The target, a bacterial adenylyl-sulfate kinase: MSNGLTVWFTGLPSSGKTTIAHALEKRLLDAGLRVEVLDGDVVRTHLTKGLGFSKEDRDENIRRIGFVADLLSRNGVIVICSAISPYRAIRDEVRELHDGRFLEVYVSTPVDVCAKRDVKGLYAKQKAGEMNGLTGVDDPYEPPLTPEVVVPTHEQTLDESVETVWRALHS

The starting binder, a nanobody: EVQLVESGGGLVQPGRSLTLSCAASGFTFSYGVTGWYRQAPGKQRELVAAINSGVTKYADSVKGRFTISRDNAKNSIYLQMNSLRPEDTALYYCAALSLKDDVIYWGQGTQVTVSS

This is the structural model for those sequences.
């Protein structure tokens, strides 16, 4: 029996967080573990009711995700959270809630690489004035100070990135 | 690709009404925080109204005069603007917040001018 754990990915838009999280989920399920991913449409519908456009509302979204992740991980589930979660204070609040059942994965891809990838077209839209508040461009991103794992996706393959997280899970 | 397209703006006399509409593609309004902002010349863009899962919020300056609504079947939101005043003159933007991407998407805006 393995204890539950929350794997919390953080990093810039287009850093590769979601791709790594999806591949990790598949590998954990293939290994027979109980896995929940807290970033689906149904989860967002239930966890975002009443939230508006403010920073306080966006922090509250992260706090709600963290609360559900804590409940699941206490009950033997491996929880994957793949959110930009740009502010260190709210990530650290969630970490403290987990009482050690927390693996913070910093996807450390630099902003210039993320902007060149531009997987969702977000950087192009920001440049054209069709969007604002883009983390790492017009809004701050605060890297973790003591992440358990750092994944520089610009220096390695997807398989190498997933393996780095996998080894940390089993240490 | 997320696109938001506003319509319904125009020139109207004080005290009259307008309805703005915004249709979305690449974003499902029922899954997120959506609303209307406006920007008068020389001023910062300000929130006018927001809707999320049936919960609505309004700027104090428009409470009782403006109503936001959503039609999920048409993936559209609306702003009913009653008792319009000259100070309501602005470029009105449809807005959608992606909590996953932590960004606000904007339409191109529709001009509302309230003048006698």
């Amino acid at each position: 029996m393995s204890n539950g754990l929350t794997v919390w990915f953080t990093g810039l838009p287009s850093s590769g967080k979601t791709t790594i999280a999806h591949a990790l989920e598949k590998r954990l399920l293939d290994a027979g573990l109980r896995v929940e991913v807290l970033d689906g449409d149904v989860v967002r519908t239930h966890l975002t009711k009443g939230l508006g456009f403010s920073k306080e509302d966006r922090d509250e979204n992260i706090r709600r995700i963290g609360f559900v992740a804590d409940l699941l991980s206490r009950n033997g589930v491996i929880v994957i959270c793949s959110a930009i979660s740009p502010y260190r204070a709210i990530r650290d609040e969630v970490r403290e809630l987990h009482d050690g059942r927390f693996l913070e994965v910093y996807v450390s891809t630099p902003v210039d690489v993320c902007a060149k990838r531009d997987v969702k077209g977000l950087y192009a839209k920001q440049k054209a004035g069709e969007m604002n508040g883009l983390t790492g461009v017009d809004d701050p991103y605060e890297p973790p100070l003591t992440p358990e794992v750092v994944v520089p996706t610009h220096e390695q393959t997807l398989d190498e990135s997933v393996e780095t997280v996998w080894r940390a899970l089993h240490s | 690709e997320v696109q938001l397209v506003e319509s319904g703006g125009g020139l109207v006399q004080p005290g009259r009404s307008l309805t703005l509409s915004c249709a979305a593609s690449g974003f499902t309004f029922s899954y997120g925080v959506t609303g209307w902002y406006r920007q008068a010349p020389g001023k910062q863009r300000e929130l006018v109204a927001a809707i999320n899962s049936g919960v609505t919020k309004y700027a104090d300056s428009v409470k009782g005069r403006f109503t936001i609504s959503r039609d999920n079947a048409k993936n559209s939101i609306y702003l009913q603007m009653n008792s319009l005043r000259p100070e309501d003159t602005a470029l009105y933007y449809c807005a959608a917040l992606s909590l996953k991407d932590d960004v606000i998407y904007w339409g191109q805006g529709t001009q509302v001018t309230v003048s006698s």

The site combined the target's helices and loops. Target F53 lay among binder V33, Y37, L47, A50, A95, L97 and I104, while CDR2 ran along target T48 to L51. CDR3 reached target R58, N61 and K120, and binder I104 and W106 made backbone hydrogen bonds with target N132 and E130. Residues are numbered sequentially along each chain, without an antibody numbering scheme.

Nothing was measured: all structures and effects on binding were computed predictions. Each round made substitutions in the best design so far, called the reference, and was judged against it.

## Round 1: D102->I

D102->I, in CDR3, worsened predicted affinity. The aspartate had formed a salt bridge with target R58 and rested against P86. Isoleucine lay against target R58 and I84 but offered the arginine no polar partner. That loss may have outweighed new hydrogen bonds from binder K57 and K100 to the target backbone.

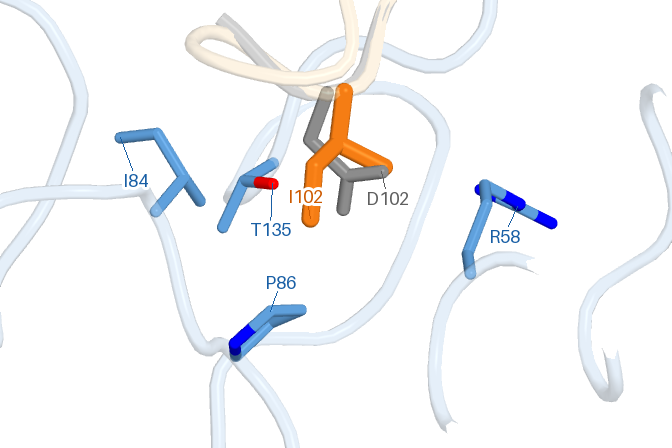
D102->I, with the old side chain gray, the new one orange, and target R58, I84 and P86 blue. Dashes in these pictures mark polar contacts in a single prediction; only those that persist from model to model count as bonds in the text.

## Round 2: A95->V, L97->F, D101->T

The model indicated that A95->V, L97->F and D101->T, all in CDR3, weakened the interface. The larger residues at 95 and 97 kept the same partners. Threonine gave up the salt bridge to target K120 and the contact with L122, and binder D102 lost its bridge to target R58. Lost charge pairing was a plausible cause, although no substitution was isolated.

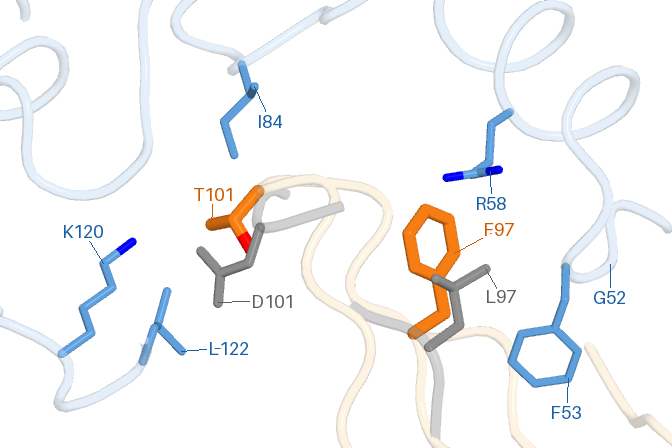
L97->F and D101->T with target F53, R58, K120 and L122.

## Round 3: S53->N, D101->M, I104->Q

For S53->N in CDR2, with D101->M and I104->Q in CDR3, the computed verdict was strongly destabilizing. In the reference, these positions had touched target K49, paired with K120 and covered F53, respectively. The variant could not be placed reliably on the target, so there were no new contacts to explain the loss.

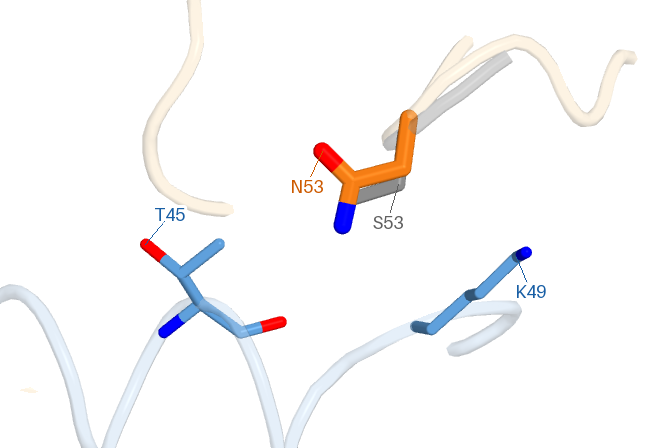
S53->N, overlaid on the reference pose, near target T45 and K49.

## Round 4: L99->F

L99->F, in CDR3, was expected to raise affinity, and the variant became the reference. Leucine had lain against target T48 and N61. Phenylalanine kept both and also reached target L51 and R58, suggesting that its broad, flat ring filled space that leucine had left open.

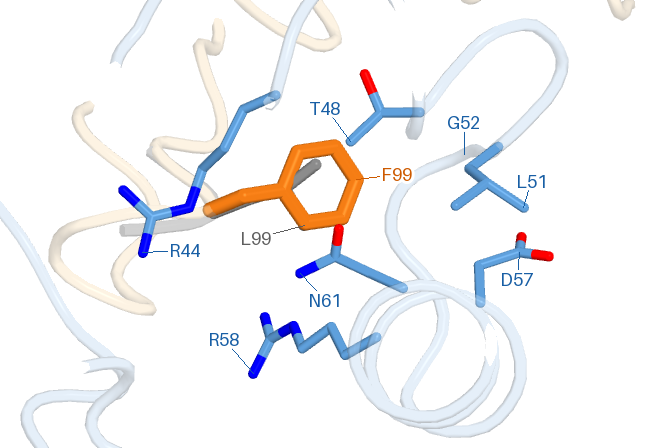
L99->F among target T48, L51, R58 and N61.

## Round 5: D102->L, I104->D

With D102->L and I104->D, predicted affinity fell sharply. No dependable binding mode emerged. The pair removed the charge that had met target R58 and put a carboxylate where isoleucine had covered target F53. Burying a charge against an aromatic ring is generally costly, but the two effects could not be separated.

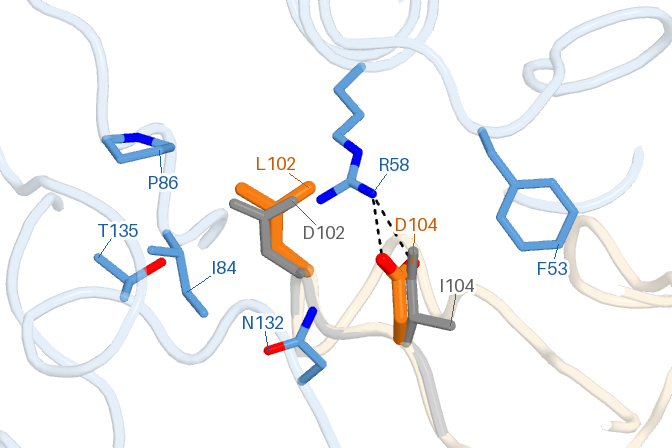
D102->L and I104->D with target F53, R58 and N132.

## Round 6: V55->E, I104->L, Y105->L

In the model, V55->E in CDR2, with I104->L and Y105->L in CDR3, weakened the interface. Leucine at 104 preserved that position's contacts, but leucine at 105 lost target L122 and K125, retaining only M131. Glutamate hardly reached target G50, where valine had rested, and binder K57 lost its salt bridge to target D57. Any of these losses could have contributed.

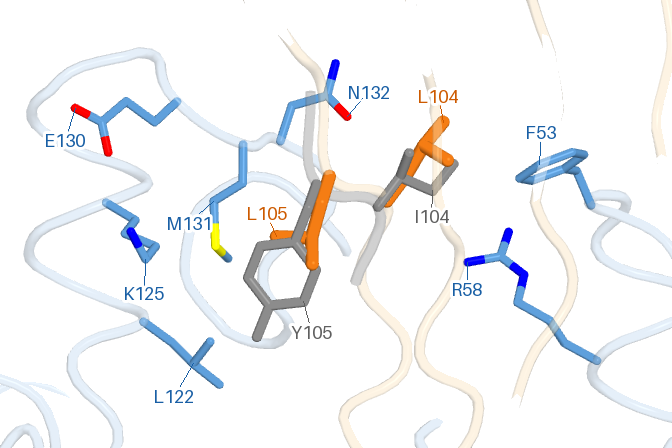
I104->L and Y105->L with target F53, L122, K125 and M131.

## Round 7: S53->G, D102->L

The computed verdict on S53->G with D102->L was about neutral, and the reference stood. Glycine largely withdrew from target K49. Leucine traded the salt bridge for packing across target R58, I84 and P86, while binder N52 gained a backbone hydrogen bond with target G50. The bridge thus appeared dispensable here, perhaps because these gains offset it.

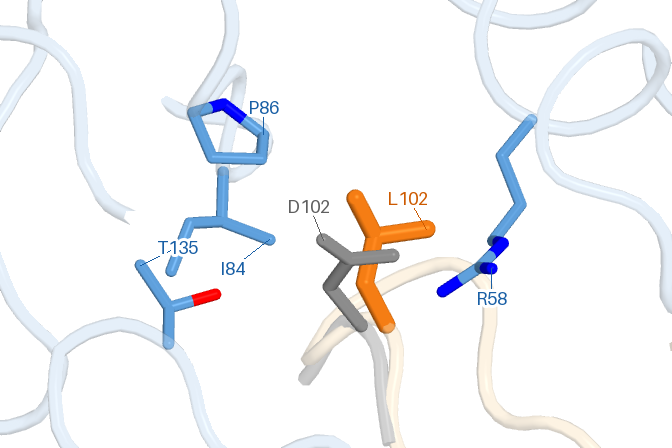
D102->L beside target R58, I84 and P86.

## Round 8: K57->H, D102->L, I104->T

K57->H in CDR2, with D102->L and I104->T, was expected to lower affinity greatly. The variant's placement was too uncertain to assign contacts. Since leucine at 102 had just been tolerated, suspicion fell on removing the lysine that paired with target D57, or on putting a smaller, polar threonine beside target F53.

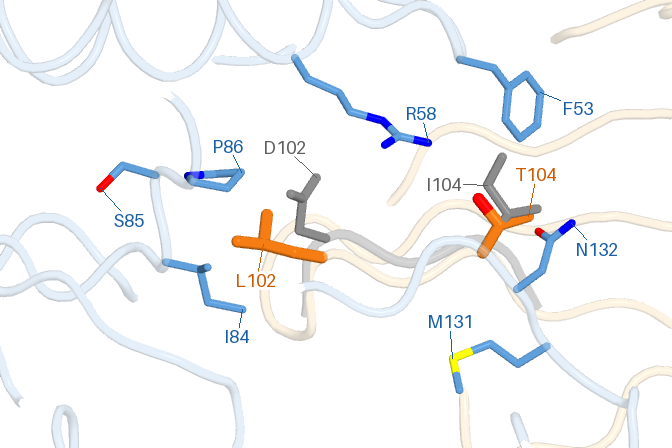
D102->L and I104->T, overlaid on the reference pose, with target F53, R58 and N132.

## Round 9: F99->R

F99->R worsened predicted affinity. Arginine made hydrogen bonds to target T48 and the L51 backbone, but gave up the ring's packing against L51 and R58. Binder D101 and V103 also lost nonpolar contacts. The new bonds apparently did not repay these losses, and a positive charge near target R44 and R58 may have added to the cost.

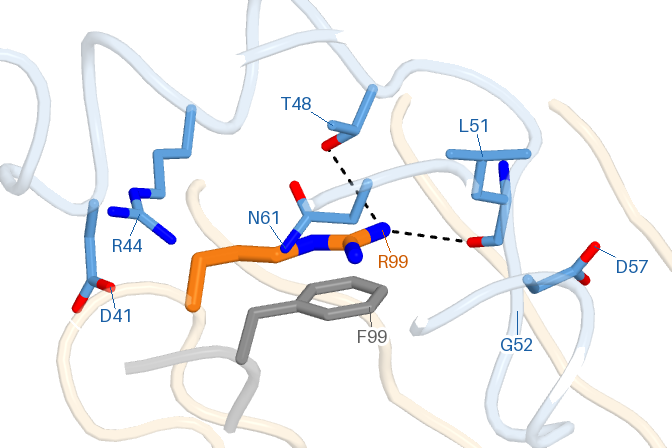
F99->R among target R44, T48, L51 and N61.

## Round 10: L97->Y, V103->T

L97->Y and V103->T, both in CDR3, weakened the modelled interface. Tyrosine kept leucine's partners and added a hydrogen bond to target N61. Threonine, though close to valine in size, lost its hold on target M131 and L134, and the backbone bond between binder I104 and target N132 disappeared. The hydroxyl at 103 may have suited that nonpolar patch poorly, but it was not tested alone.

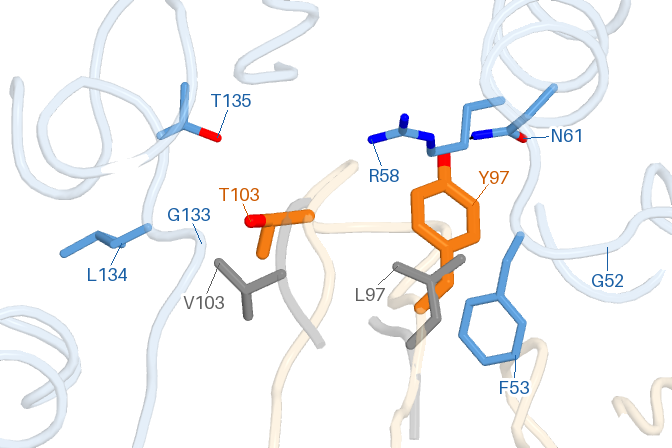
L97->Y and V103->T with target F53, N61, G133 and L134.

## Round 11: Y31->L

Y31->L, in CDR1, was computed to be roughly neutral for binding and was not retained. Both side chains rested against target D41, which suggested that this contact needed neither the aromatic ring nor its hydroxyl.

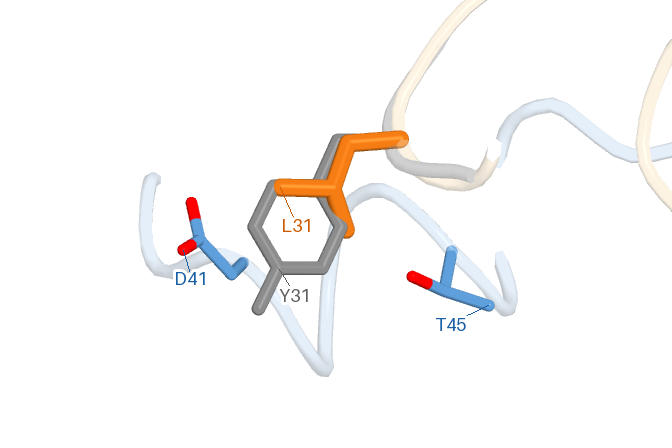
Y31->L beside target D41 and T45.

## Round 12: S53->R, D102->G, I104->D

S53->R, D102->G and I104->D were expected to reduce affinity severely. No trustworthy complex was obtained. Judging from the reference, arginine brought a like charge toward target K49, glycine removed a partner of target R58, and aspartate again replaced a hydrophobic neighbour of target F53. Each was a possible liability.

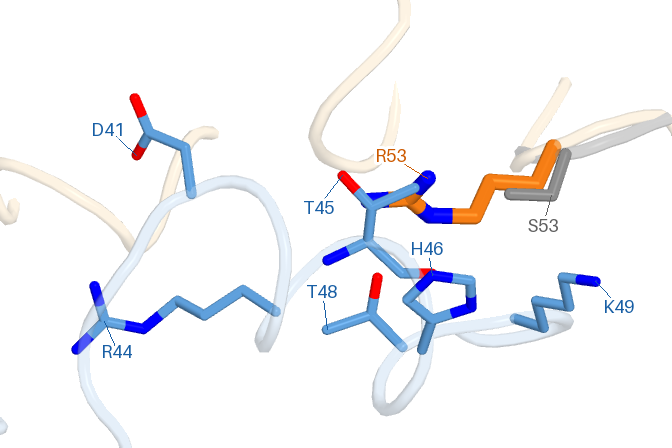
S53->R, overlaid on the reference pose, near target R44, T45 and K49.

## Round 13: D101->E, D102->N

D101->E with D102->N improved predicted affinity, and both joined F99 in the reference. Glutamate kept the salt bridge to target K120 and the contact with L122. Asparagine met target R58 through a hydrogen bond instead of a salt bridge, and lay against I84 instead of P86. Binder K100 gained a backbone hydrogen bond with target I84. The loop may have seated better, though the credit belonged to the pair.

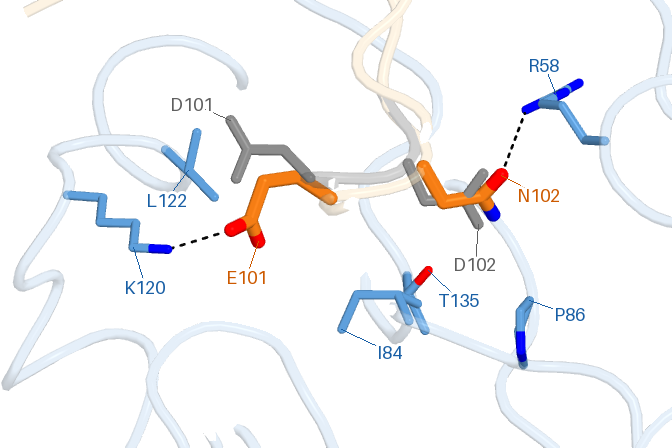
D101->E and D102->N with target R58, I84, K120 and L122.

## Round 14: V33->A, T34->S, S53->G

According to the model, V33->A and T34->S in CDR1, with S53->G, strengthened the interface, and all were carried forward. Alanine kept target G52 but released F53, which position 34 only grazed before and after. Glycine largely let go of target K49, while binder N52 gained packing there, a hydrogen bond to target T48 and a backbone bond with G50. That last bond had also accompanied S53->G in round 7, so smaller side chains may have let CDR2 settle closer.

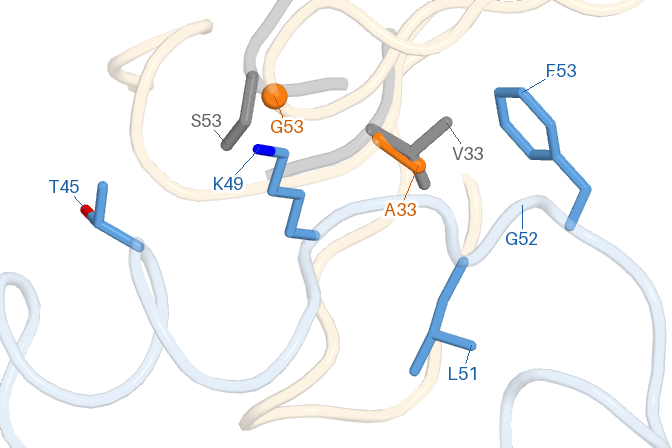
V33->A and S53->G with target K49, G52 and F53.

## Round 15: N52->G, F99->M

The prediction for N52->G in CDR2 with F99->M was strongly destabilizing. Glycine retained the backbone bond with target G50 but lost asparagine's packing and its hydrogen bonds to T48 and L51. Methionine kept the ring's partners except target R58. The contacts pointed more toward position 52, without isolating it.

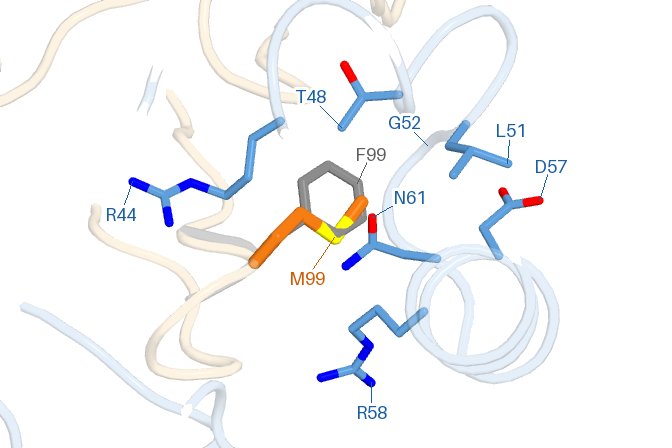
F99->M among target T48, L51, R58 and N61.

## Round 16: A50->L, K57->H, I104->V

A50->L and K57->H in CDR2, with I104->V, were expected to lower affinity. Leucine added target G52 to its contact with F53, but binder L47 lost touch with that ring, possibly through crowding. Histidine made no lasting contact in place of the salt bridge to target D57. Valine preserved isoleucine's interactions, leaving the CDR2 substitutions as the likelier causes.

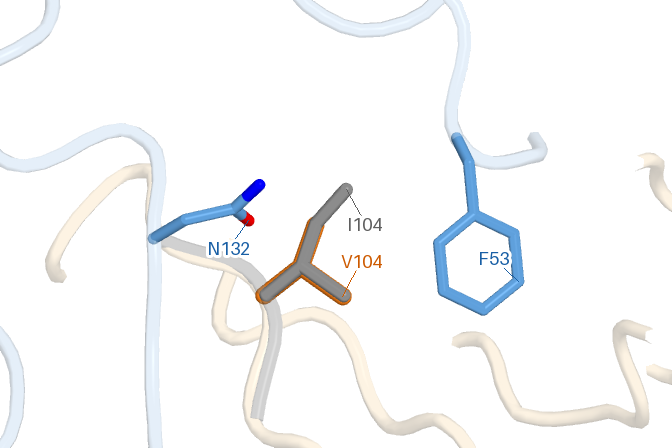
I104->V beside target F53 and N132.

## Round 17: N52->H, F99->I

With N52->H and F99->I, predicted affinity became far worse. Histidine reproduced most of asparagine's interactions but missed the hydrogen bond to the side chain of target T48. Isoleucine lost target L51 and R58, and binder K100 left target R44. A poorer fit at both positions was plausible, although the contacts did not fully explain so large a drop.

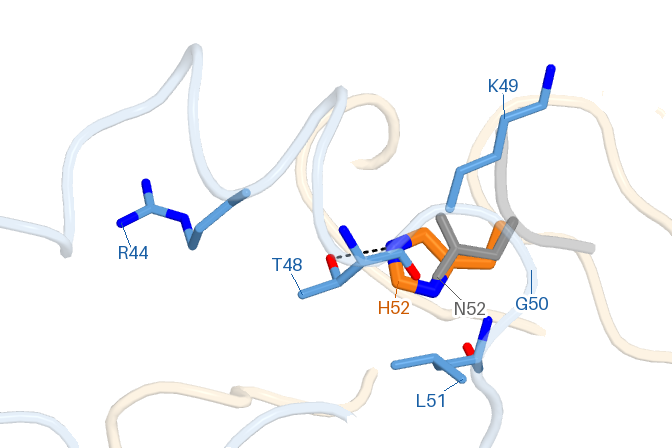
N52->H beside target T48, K49, G50 and L51.

## Round 18: N102->E

The model indicated that N102->E greatly weakened the interface. Asparagine had hydrogen-bonded to target R58 and touched I84, whereas the glutamate variant had no reliable placement. Because aspartate had been accommodated earlier, charge alone seemed an insufficient reason. The extra length, or repulsion from binder E101, might have been responsible.

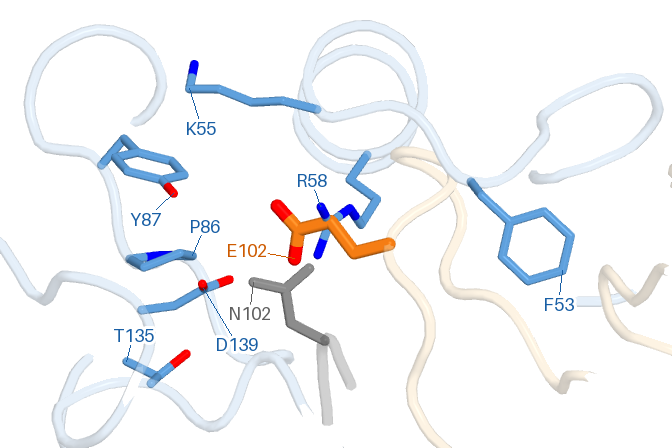
N102->E, overlaid on the reference pose, near target R58, P86 and T135.

## The resulting design

The best design was the reference established in round 14. It carried V33->A, T34->S, S53->G, L99->F, D101->E and D102->N, and was predicted to bind far better than the starting nanobody, through a confidently modelled interface.

Its sequence: EVQLVESGGGLVQPGRSLTLSCAASGFTFSYGASGWYRQAPGKQRELVAAINGGVTKYADSVKGRFTISRDNAKNSIYLQMNSLRPEDTALYYCAALSFKENVIYWGQGTQVTVSS

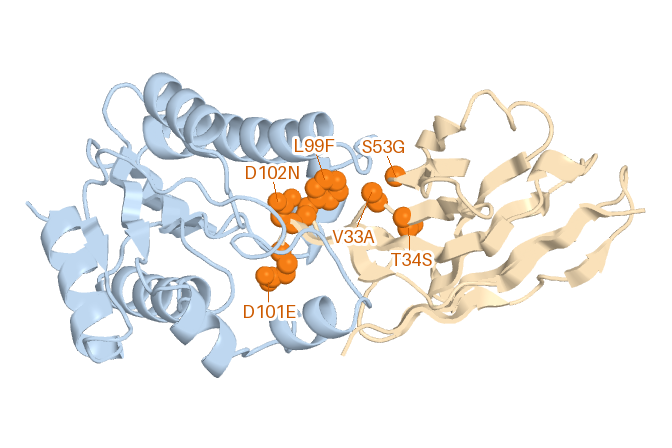
The final complex, with the target pale blue, the binder pale orange, and side chains that differ from the start as orange spheres.

The predictions favored a hydrophobic enclosure for target F53, built from binder Y37, L47, A50, A95, L97 and I104. No variant that enlarged 50, 95 or 97 helped. Every variant with a polar or charged residue at 104 lost its reliable placement, while those with leucine or valine kept that position's contacts but still fared worse. All of these carried other substitutions too.

The clearest single preference was for phenylalanine at binder position 99, over both leucine and arginine. In CDR2, the predictions favored N52 for its hydrogen bonds along target T48 to L51, supported by small residues at binder 53 and, in CDR1, at 33 and 34. An acid at binder 101 suited target K120, best as glutamate combined with asparagine at 102 facing target R58. Binder K57 paired with target D57, and V103 and Y105 covered the nonpolar surface around target M131, whereas binder position 31 accepted tyrosine or leucine.

The changes the predictions disfavored most were glutamate at binder 102, combinations that made 104 polar, and replacing N52 and F99 together.